The target was a CYTH domain-containing protein from Ktedonobacterales.

Target sequence: MIEAELKCRLTPDVRSKLNDYLGTMQWRGDVHNLDIYYDTASWELLRRAVFVRIRNQARLEFKFNEQAEQHHVHCTERTFPLTASGAAIEQINGLFASFLPAWHAASDVTTAITGNYLIELARIDNRREVYTDGLLEVSIDVVEGLGNFLEMEICCSETQEIEKALATLQRLAHDLRAEHIQVGYVELWLREHNLAAYQAGRYHL

Starting nanobody, numbered sequentially along the chain: QLQLVESGGGLVQAGGSMRLSCAASRNIERDTVGWHRQAPGKQRELVAKIIREATLYADSVKGRFTISRDNTKNTVYLQMNSLKVEDTAVYYCAATHIFSGDTYWGQGTQVTVSS

Predicted structure:
């Protein structure tokens, strides 16, 4: 299952246009994601457009682009349990070492983070409400310190459907007069809370 | 207000093909349009859905049915190929306006697949 997605600011005007439509959709649930992002003190991961987070004190996640030359982000996500051991911790050490030349392999995630001097880069506290009509998925995000956002997704069964799905989402956003956000919450957070990191980072590789 | 009129149903032999049409009384570019079906004694189920060019199909019809639209005629089609007896049902067209949430249903058209 492949997803096309688009993120927008959720203004009162956009909310009012969606309000009755959301009432016809199936509520899928509420999700609370507390994401703590980590980097070195000199922002070595951020400078390479690599994002590493611990979600809900349960999962270690990497987000990066295997092909660094494109503006359309074909992001790779790798997810591991925070309690990873054996082959999983070896894969984690391999990923870190591919991005950080001075990486020292560790036997668990906590030791890897502290022993390699990774520190908190950003903290994203997001409450998300999810709705669907089977084709379109709509998420309403309330992000502490950043505001309210809309995310729209269309599920695709085949890769060739993605371009049409993105075009559909772009037209829906245009009809809503919604401001498209081309960057993630970590970039928005850094712009408000750590301008030096914001200016050092690369977000679209 | 929107009126939807289905047409194209009838009797067809298993393995055959049939095309249903759903003609709308206004432009439906900003509507999610779907085909649903209800076999006797069963609940109504989604068959296919389209908004602009994005489509979704029920697993039971994937690869056999194709939903499409012609905005110049305000019409949505369901092309049904390789028909099976279990496809026998009343087929309904439904449209929901993306922003208002208003939903309109057609009266349905009978499709009967004989073995």
């Amino acid at each position: 299952m492949i997803e096309a997605e688009l993120k927008c600011r959720l203004t009162p005007d956009v909310r009012s246009k969606l309000n009755d439509y959301l009432g016809t959709m199936q509520w899928r649930g509420d999700v609370h994601n507390l994401d703590i992002y980590y980097d070195t003190a000199s922002w070595e991961l951020l400078r390479r457009a690599v994002f590493v987070r611990i979600r809900n004190q349960a999962r270690l996640e990497f987000k990066f682009n295997e092909q660094a030359e494109q503006h359309h982000v074909h992001c790779t996500e790798r997810t591991f349990p925070l309690t990873a051991s054996g082959a999983a911790i070896e894969q984690i050490n391999g990923l870190f070492a591919s991005f950080l030349p001075a990486w020292h392999a560790a036997s668990d995630v906590t030791t890897a983070i502290t022993g390699n001097y990774l520190i908190e880069l950003a903290r994203i506290d997001n409450r998300r409400e999810v709705y669907t009509d089977g084709l379109l998925e709509v998420s309403i995000d309330v992000v502490e310190g950043l505001g309210n956002f809309l995310e729209m997704e269309i599920c695709c069964s085949e890769t060739q459907e993605i371009e049409k799905a993105l075009a559909t989402l772009q037209r829906l956003a245009h009809d809503l007069r919604a401001e498209h956000i081309q960057v993630g919450y970590v970039e928005l957070w850094l712009r408000e809370h750590n301008l030096a990191a914001y200016q050092a980072g690369r977000y679209h590789l | 207000q929107l009126q939807l009129v289905e047409s194209g149903g009838g009797l067809v032999q298993a393995g055959g093909s049939m095309r249903l049409s759903c003609a709308a009384s206004r432009n439906i570019e900003r509507d999610t349009v779907g085909w649903h079906r209800q076999a006797p004694g069963k609940q109504r189920e989604l068959v296919a859905k389209i908004i602009r060019e994005a489509t979704l199909y029920a697993d039971s019809v994937k690869g056999r049915f194709t939903i499409s639209r012609d905005n110049t005629k305000n019409t949505v089609y369901l092309q049904m190929n390789s028909l099976k007896v279990e496809d026998t049902a009343v087929y309904y067209c439904a449209a929901t306006h993306i922003f208002s949430g208003d939903t309109y249903w057609g009266q349905g058209t009978q499709v009967t697949v004989s073995s």

Every structure and effect on binding described here came from computation, not from experiment.

Round 1 made two replacements in the binder's CDR3 loop, I98->K + F99->K. I98 had rested against target Y21 and L172, and F99 against target K17, D175 and L176. According to the structural model, the pair decreased binding. The variant could not be placed reliably on the target, but a plausible reason was the cost of burying charged lysines in a largely nonpolar patch. The starting design remained the parent, meaning the best design so far and the basis for the next round.

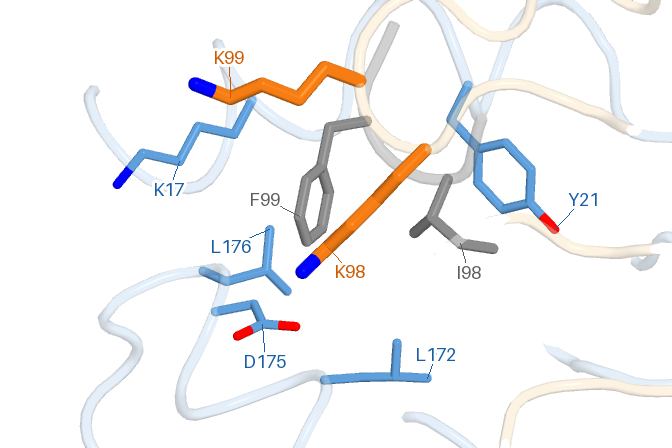
I98->K + F99->K laid onto the parent's pose, with old side chains gray, new ones orange, and target K17, Y21, L172, D175 and L176 blue. Dashes in these pictures mark polar contacts in a single prediction; some don't hold up in repeat predictions, and the text doesn't count them.

Round 2 combined I51->L + F99->L. I51, in CDR2, had touched target L135 and L172, while F99 lay against K17, D175 and L176. Introducing the two leucines was predicted to raise binding greatly. L51 now met target T168, and L99 kept only L176. Leucine branches farther from the backbone than isoleucine and may have fitted position 51 better, though neither replacement was tested alone. This variant became the parent.

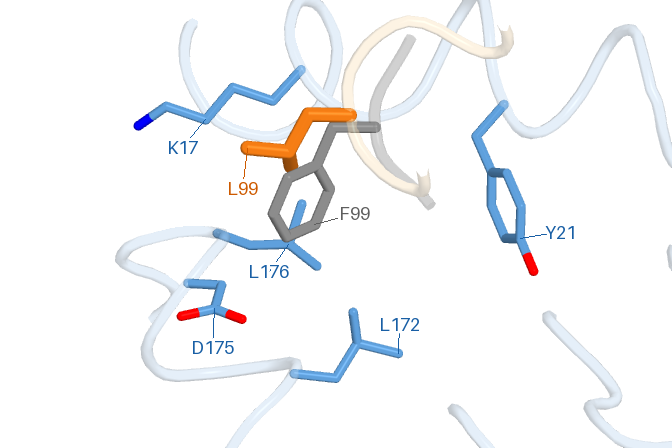
F99->L beside target K17, Y21, L172, D175 and L176.

Round 3 tried T55->Y + L99->F. T55, in CDR2, had only grazed target L135, and L99 had leaned on L176. Computed against the parent, the outcome was positive for binding. F99 again reached target K17 and D175 as well as L176, Y55 brushed L135 and E161, and binder L51 gained contact with L172. The broader reach of the phenyl ring offered one explanation, although the tyrosine could have contributed. Both replacements were carried forward.

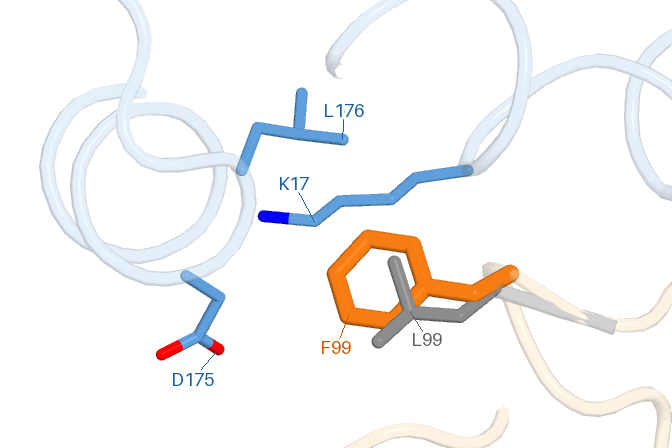
L99->F with target K17, D175 and L176.

Round 4 made R30->W + I98->V. R30, in CDR1, had lain against target D175 and formed a salt bridge with it, while I98 touched target Y21. Following these replacements, the modelled complex showed severely impaired binding. No dependable arrangement emerged, so new contacts could not be read. Removing a charge pair and shortening a nonpolar side chain could each have hurt, and the parent was kept.

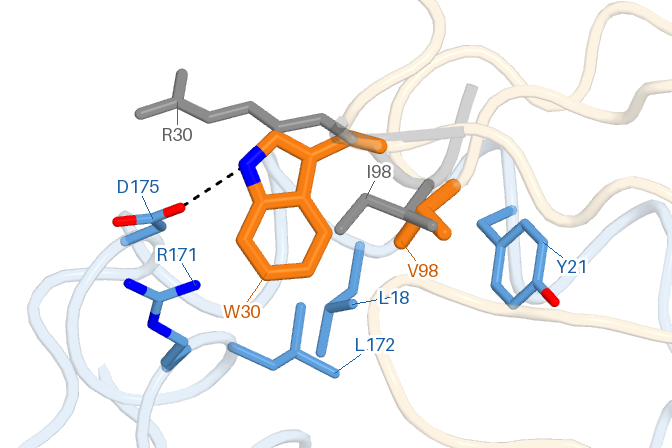
R30->W + I98->V among target L18, Y21, R171, L172 and D175.

Round 5 paired I50->R + T96->H. I50, in CDR2, had made marginal contact with target L135, and T96, in CDR3, had sat against Y21. With this pair, predicted binding came out far weaker than for the parent. Both new residues kept those contacts, and binder Y55 gained a hydrogen bond to target E161. However, hydrogen bonds from binder T32 to target Y21 and from the binder's A54 backbone to target T168 disappeared. The larger side chains may have nudged the interface out of register, and neither was retained.

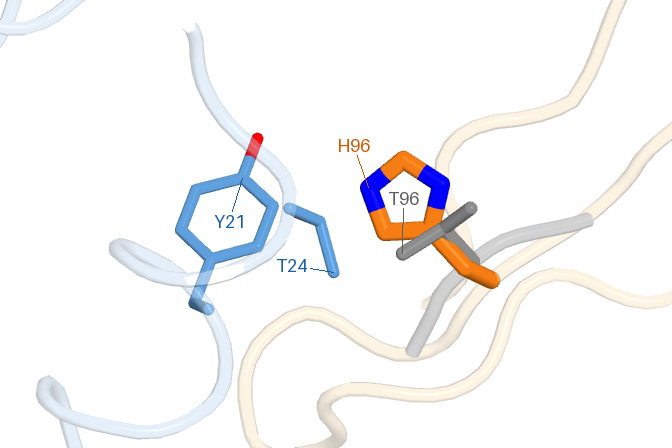
T96->H next to target Y21 and T24.

Round 6 tested R30->F alone, replacing the arginine that paired with target D175. Once it was made, the predicted interaction was badly undermined. The variant had no trustworthy placement on the target. Both aromatic residues tried here lacked arginine's positive charge, which suggested that the salt bridge mattered more than bulk. The parent kept R30.

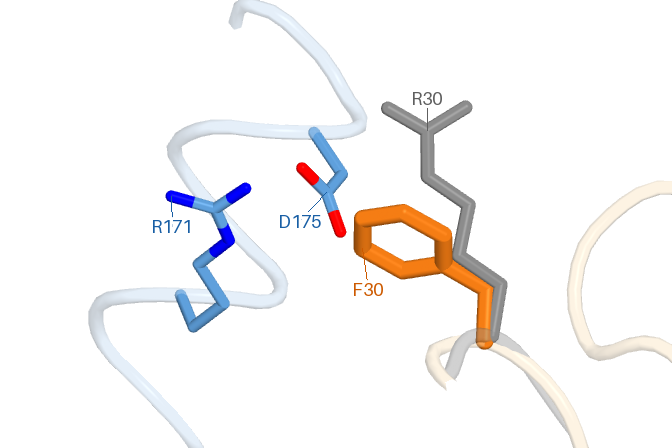
R30->F laid onto the parent's pose, near target R171 and D175.

Round 7 introduced R52->D + S100->H. R52, in CDR2, had pressed against target R171, putting two positive charges close together, and S100, in CDR3, had skimmed target D20 and Y21. According to the structural model, the pair left binding essentially unaffected. D52 touched target R171 and T168, forming a salt bridge with the first and a hydrogen bond with the second, while H100 grazed D20. The binder's E53 backbone also bonded to T168, but L51 lost target L172. That loss, or the cost of stripping water from aspartate, may have offset the better charge match. The parent stood.

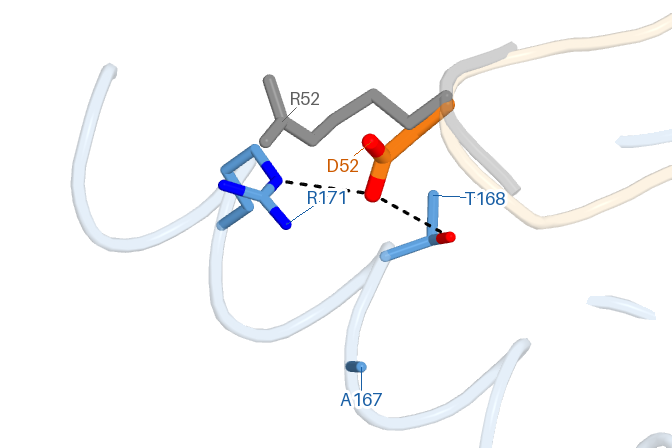
R52->D with target A167, T168 and R171.

Round 8 made L56->F + T96->L. L56, in CDR2, had nestled against the target loop residues G134 and L135, and T96 against Y21. Introducing the pair was predicted to lower binding sharply. The bound arrangement was too uncertain to interpret. Both side chains had grown, so crowding was possible at either site, and both replacements were dropped.

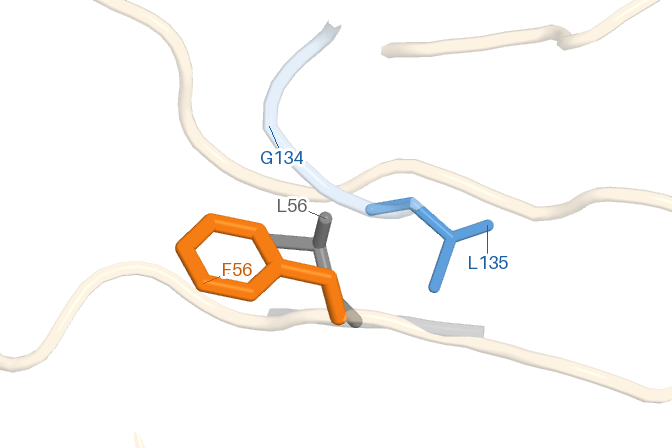
L56->F beside target G134 and L135.

Round 9 tested R52->Y alone, at the arginine that sat against the like-charged target R171. Computed against the parent, the result was favorable for binding. Y52 lay across target T168, R171 and L172 and made a hydrogen bond to D175, while the binder's E53 backbone gained one to T168. Tyrosine probably suited this helix because it removed the repulsion, covered nonpolar surface with its ring and offered a hydroxyl to the aspartate. This variant became the parent.

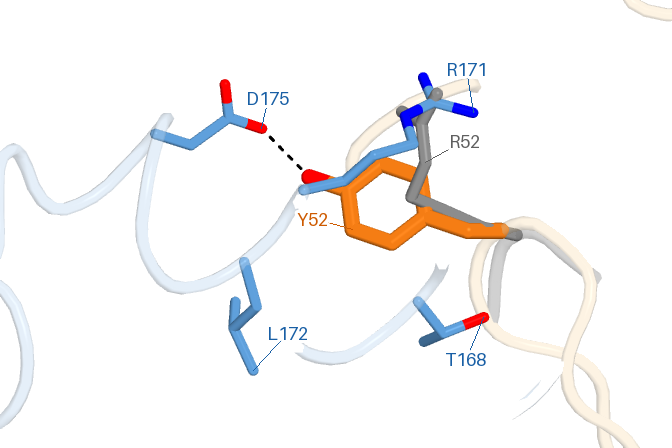
R52->Y with target T168, R171, L172 and D175.

Round 10 combined Y52->L + Y55->N. Y52 had spanned target T168, R171 and L172 and bonded to D175, and in this parent Y55 rested on target E161. Following the two replacements, the modelled complex showed impaired binding. L52 preserved the packing but not the hydrogen bond, and N55 merely brushed target L135. Binder K49 also lost a salt bridge to target D133, and F99 lost touch with K17. The missing hydroxyl at 52 was one plausible cause among several, and the parent was unchanged.

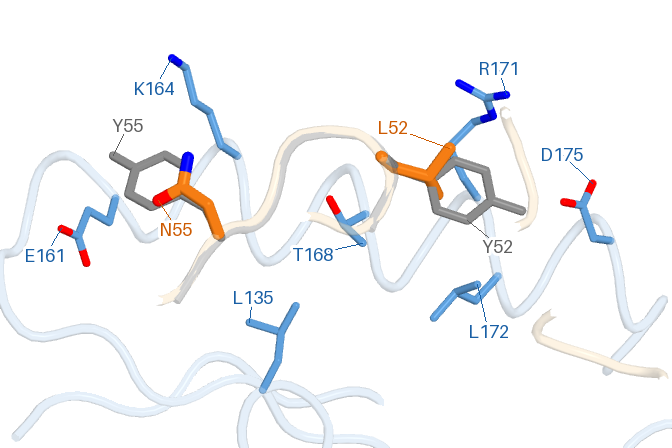
Y52->L + Y55->N among target L135, E161, T168, R171, L172 and D175.

Round 11 tried R30->K + L51->Q. R30 had held its salt bridge with target D175, and L51 had touched T168. With these replacements, computed binding came out weaker than for the parent. K30 maintained the salt bridge, while Q51 contacted target L172 and made a hydrogen bond to Y21 and a backbone one to T168. The contacts alone did not explain the decline. Burying a polar amide may have cost more than its bonds repaid, or lysine may have been an imperfect substitute for arginine. Neither was adopted.

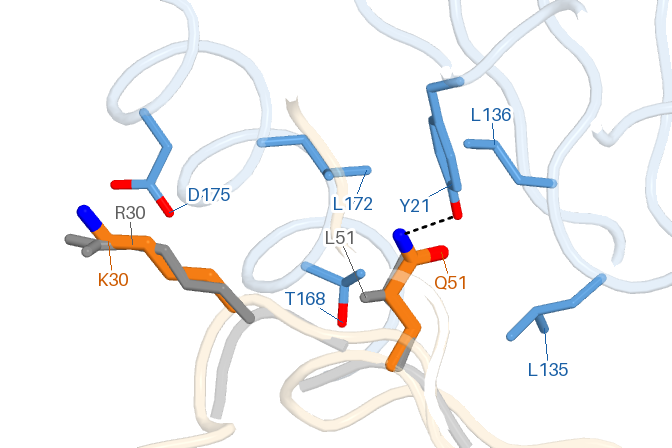
R30->K + L51->Q with target Y21, L135, T168, L172 and D175.

Round 12 made Y52->E + I98->E. Y52 had covered the target helix between T168 and D175, and I98 had leaned on Y21. Once both glutamates were in place, the predicted interaction was greatly weakened. No reliable complex was obtained. As with the lysine in round 1, a charge at 98 probably suited its aromatic neighbor poorly, though losing the ring at 52 could also have mattered. The parent was retained.

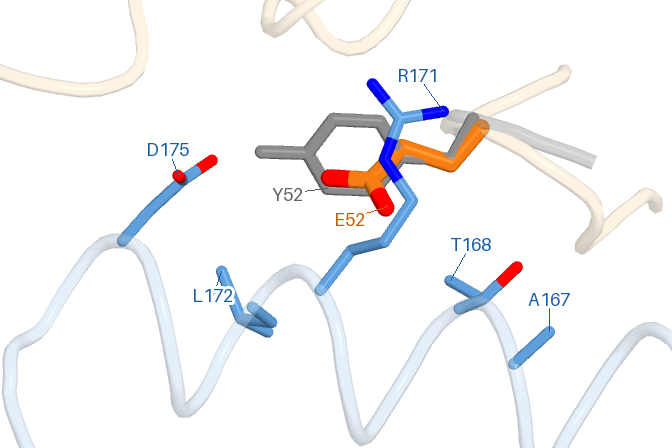
Y52->E laid onto the parent's pose, near target A167, T168, R171, L172 and D175.

Round 13 paired T32->Y + Y52->D. T32, in CDR1, had made a hydrogen bond to target Y21, and Y52 had contacted T168, R171, L172 and D175. According to the structural model, the pair decreased binding substantially. Y32 touched target Y21, D133 and L135 and bonded to D133, while D52 again bonded to T168 and paired with R171. Binder R30 gained target R171 and F99 traded K17 for L18, but K49 lost its D133 salt bridge and T96 lost contact with T24. The bulky Y32 may have competed with K49 for D133, compounding the loss of Y52. The variant was set aside.

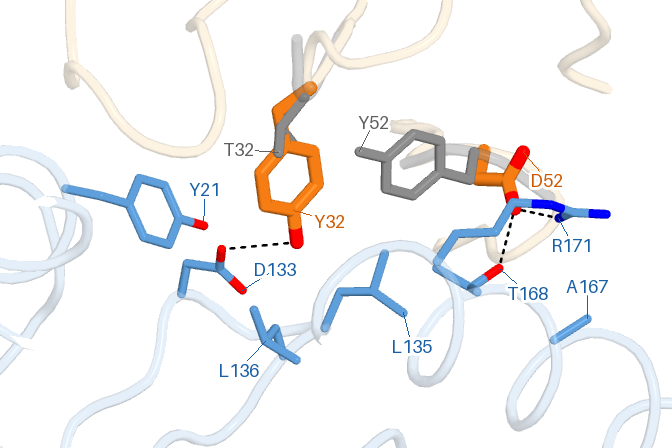
T32->Y + Y52->D among target Y21, D133, L135, T168 and R171.

Round 14 tested H97->I, at a CDR3 residue that had scarcely reached target Y21. Introducing isoleucine was predicted to lower binding. I97 stayed just as peripheral, but its binder neighbor T96 lost contact with target T24. The effect was perhaps indirect, acting through the shape of the loop. H97 stayed in the parent.

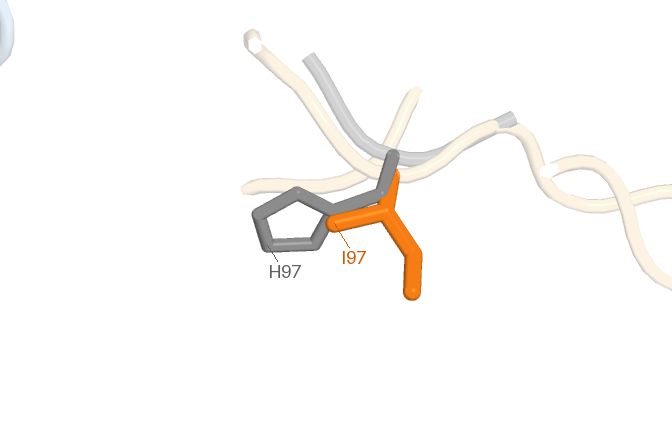
H97->I, with no target residue close enough to be drawn.

Round 15 made Y55->V, replacing the ring that had rested on target E161. Computed against the parent, the outcome was about flat for binding. V55 only grazed target L135, so the E161 contact seemed to be worth little. This hinted, without proving it, that the gain in round 3 owed more to F99. The parent kept Y55.

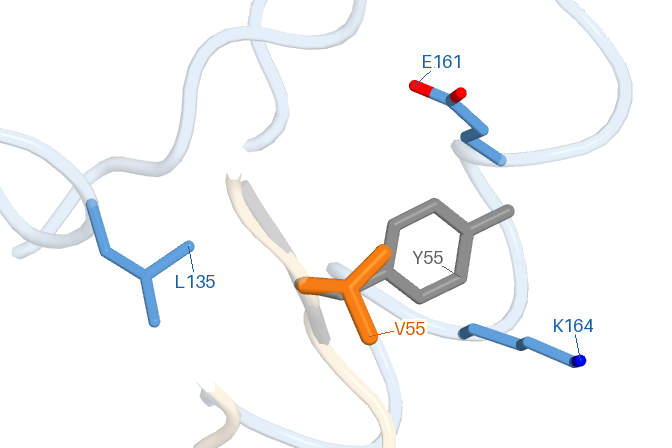
Y55->V near target L135, E161 and K164.

Round 16 tested K49->N in CDR2. K49 had formed a salt bridge with target D133, bonded to that residue's backbone and lain along L135. With asparagine there, predicted binding came out far weaker than for the parent. N49 made only glancing contact with D133. It apparently lacked the length and charge needed to hold this target loop, and K49 was retained.

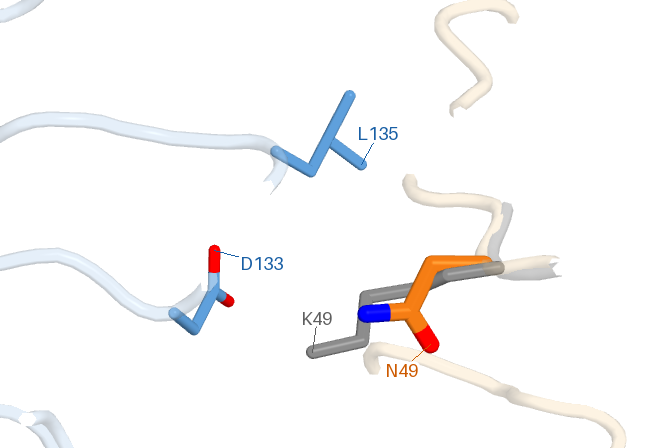
K49->N beside target D133 and L135.

The best design overall came from round 9 and differed from the start by I51->L + R52->Y + T55->Y. Its predicted binding was far better than that of the starting nanobody, and its interface was modelled with moderate confidence.

Final sequence: QLQLVESGGGLVQAGGSMRLSCAASRNIERDTVGWHRQAPGKQRELVAKILYEAYLYADSVKGRFTISRDNTKNTVYLQMNSLKVEDTAVYYCAATHIFSGDTYWGQGTQVTVSS

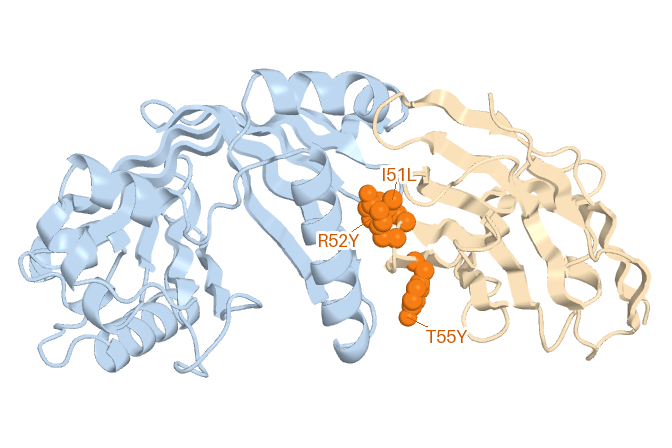
The whole final complex, with the target pale blue, the binder pale orange and the side chains that differ from the start as orange spheres.

For this target, the predictions favored long, positively charged side chains at binder positions 30 and 49, with arginine facing target D175 and lysine facing D133. Along the target helix from T168 to D175, they favored tyrosine at 52, which combined packing with a hydrogen bond, and probably leucine at 51. Around target Y21 and L176, the best designs carried nonpolar I98 and F99 and the small threonines T32 and T96, while L56 covered G134 and L135, although all of these were varied only in pairs. Histidine was preferred to isoleucine at 97 despite little direct contact, whereas position 55 accepted tyrosine or valine. The predictions argued against removing either positive anchor or placing arginine at 52 opposite target R171 and, less certainly, against charges at 98 and 99 or larger side chains at 32, 50, 56 and 96.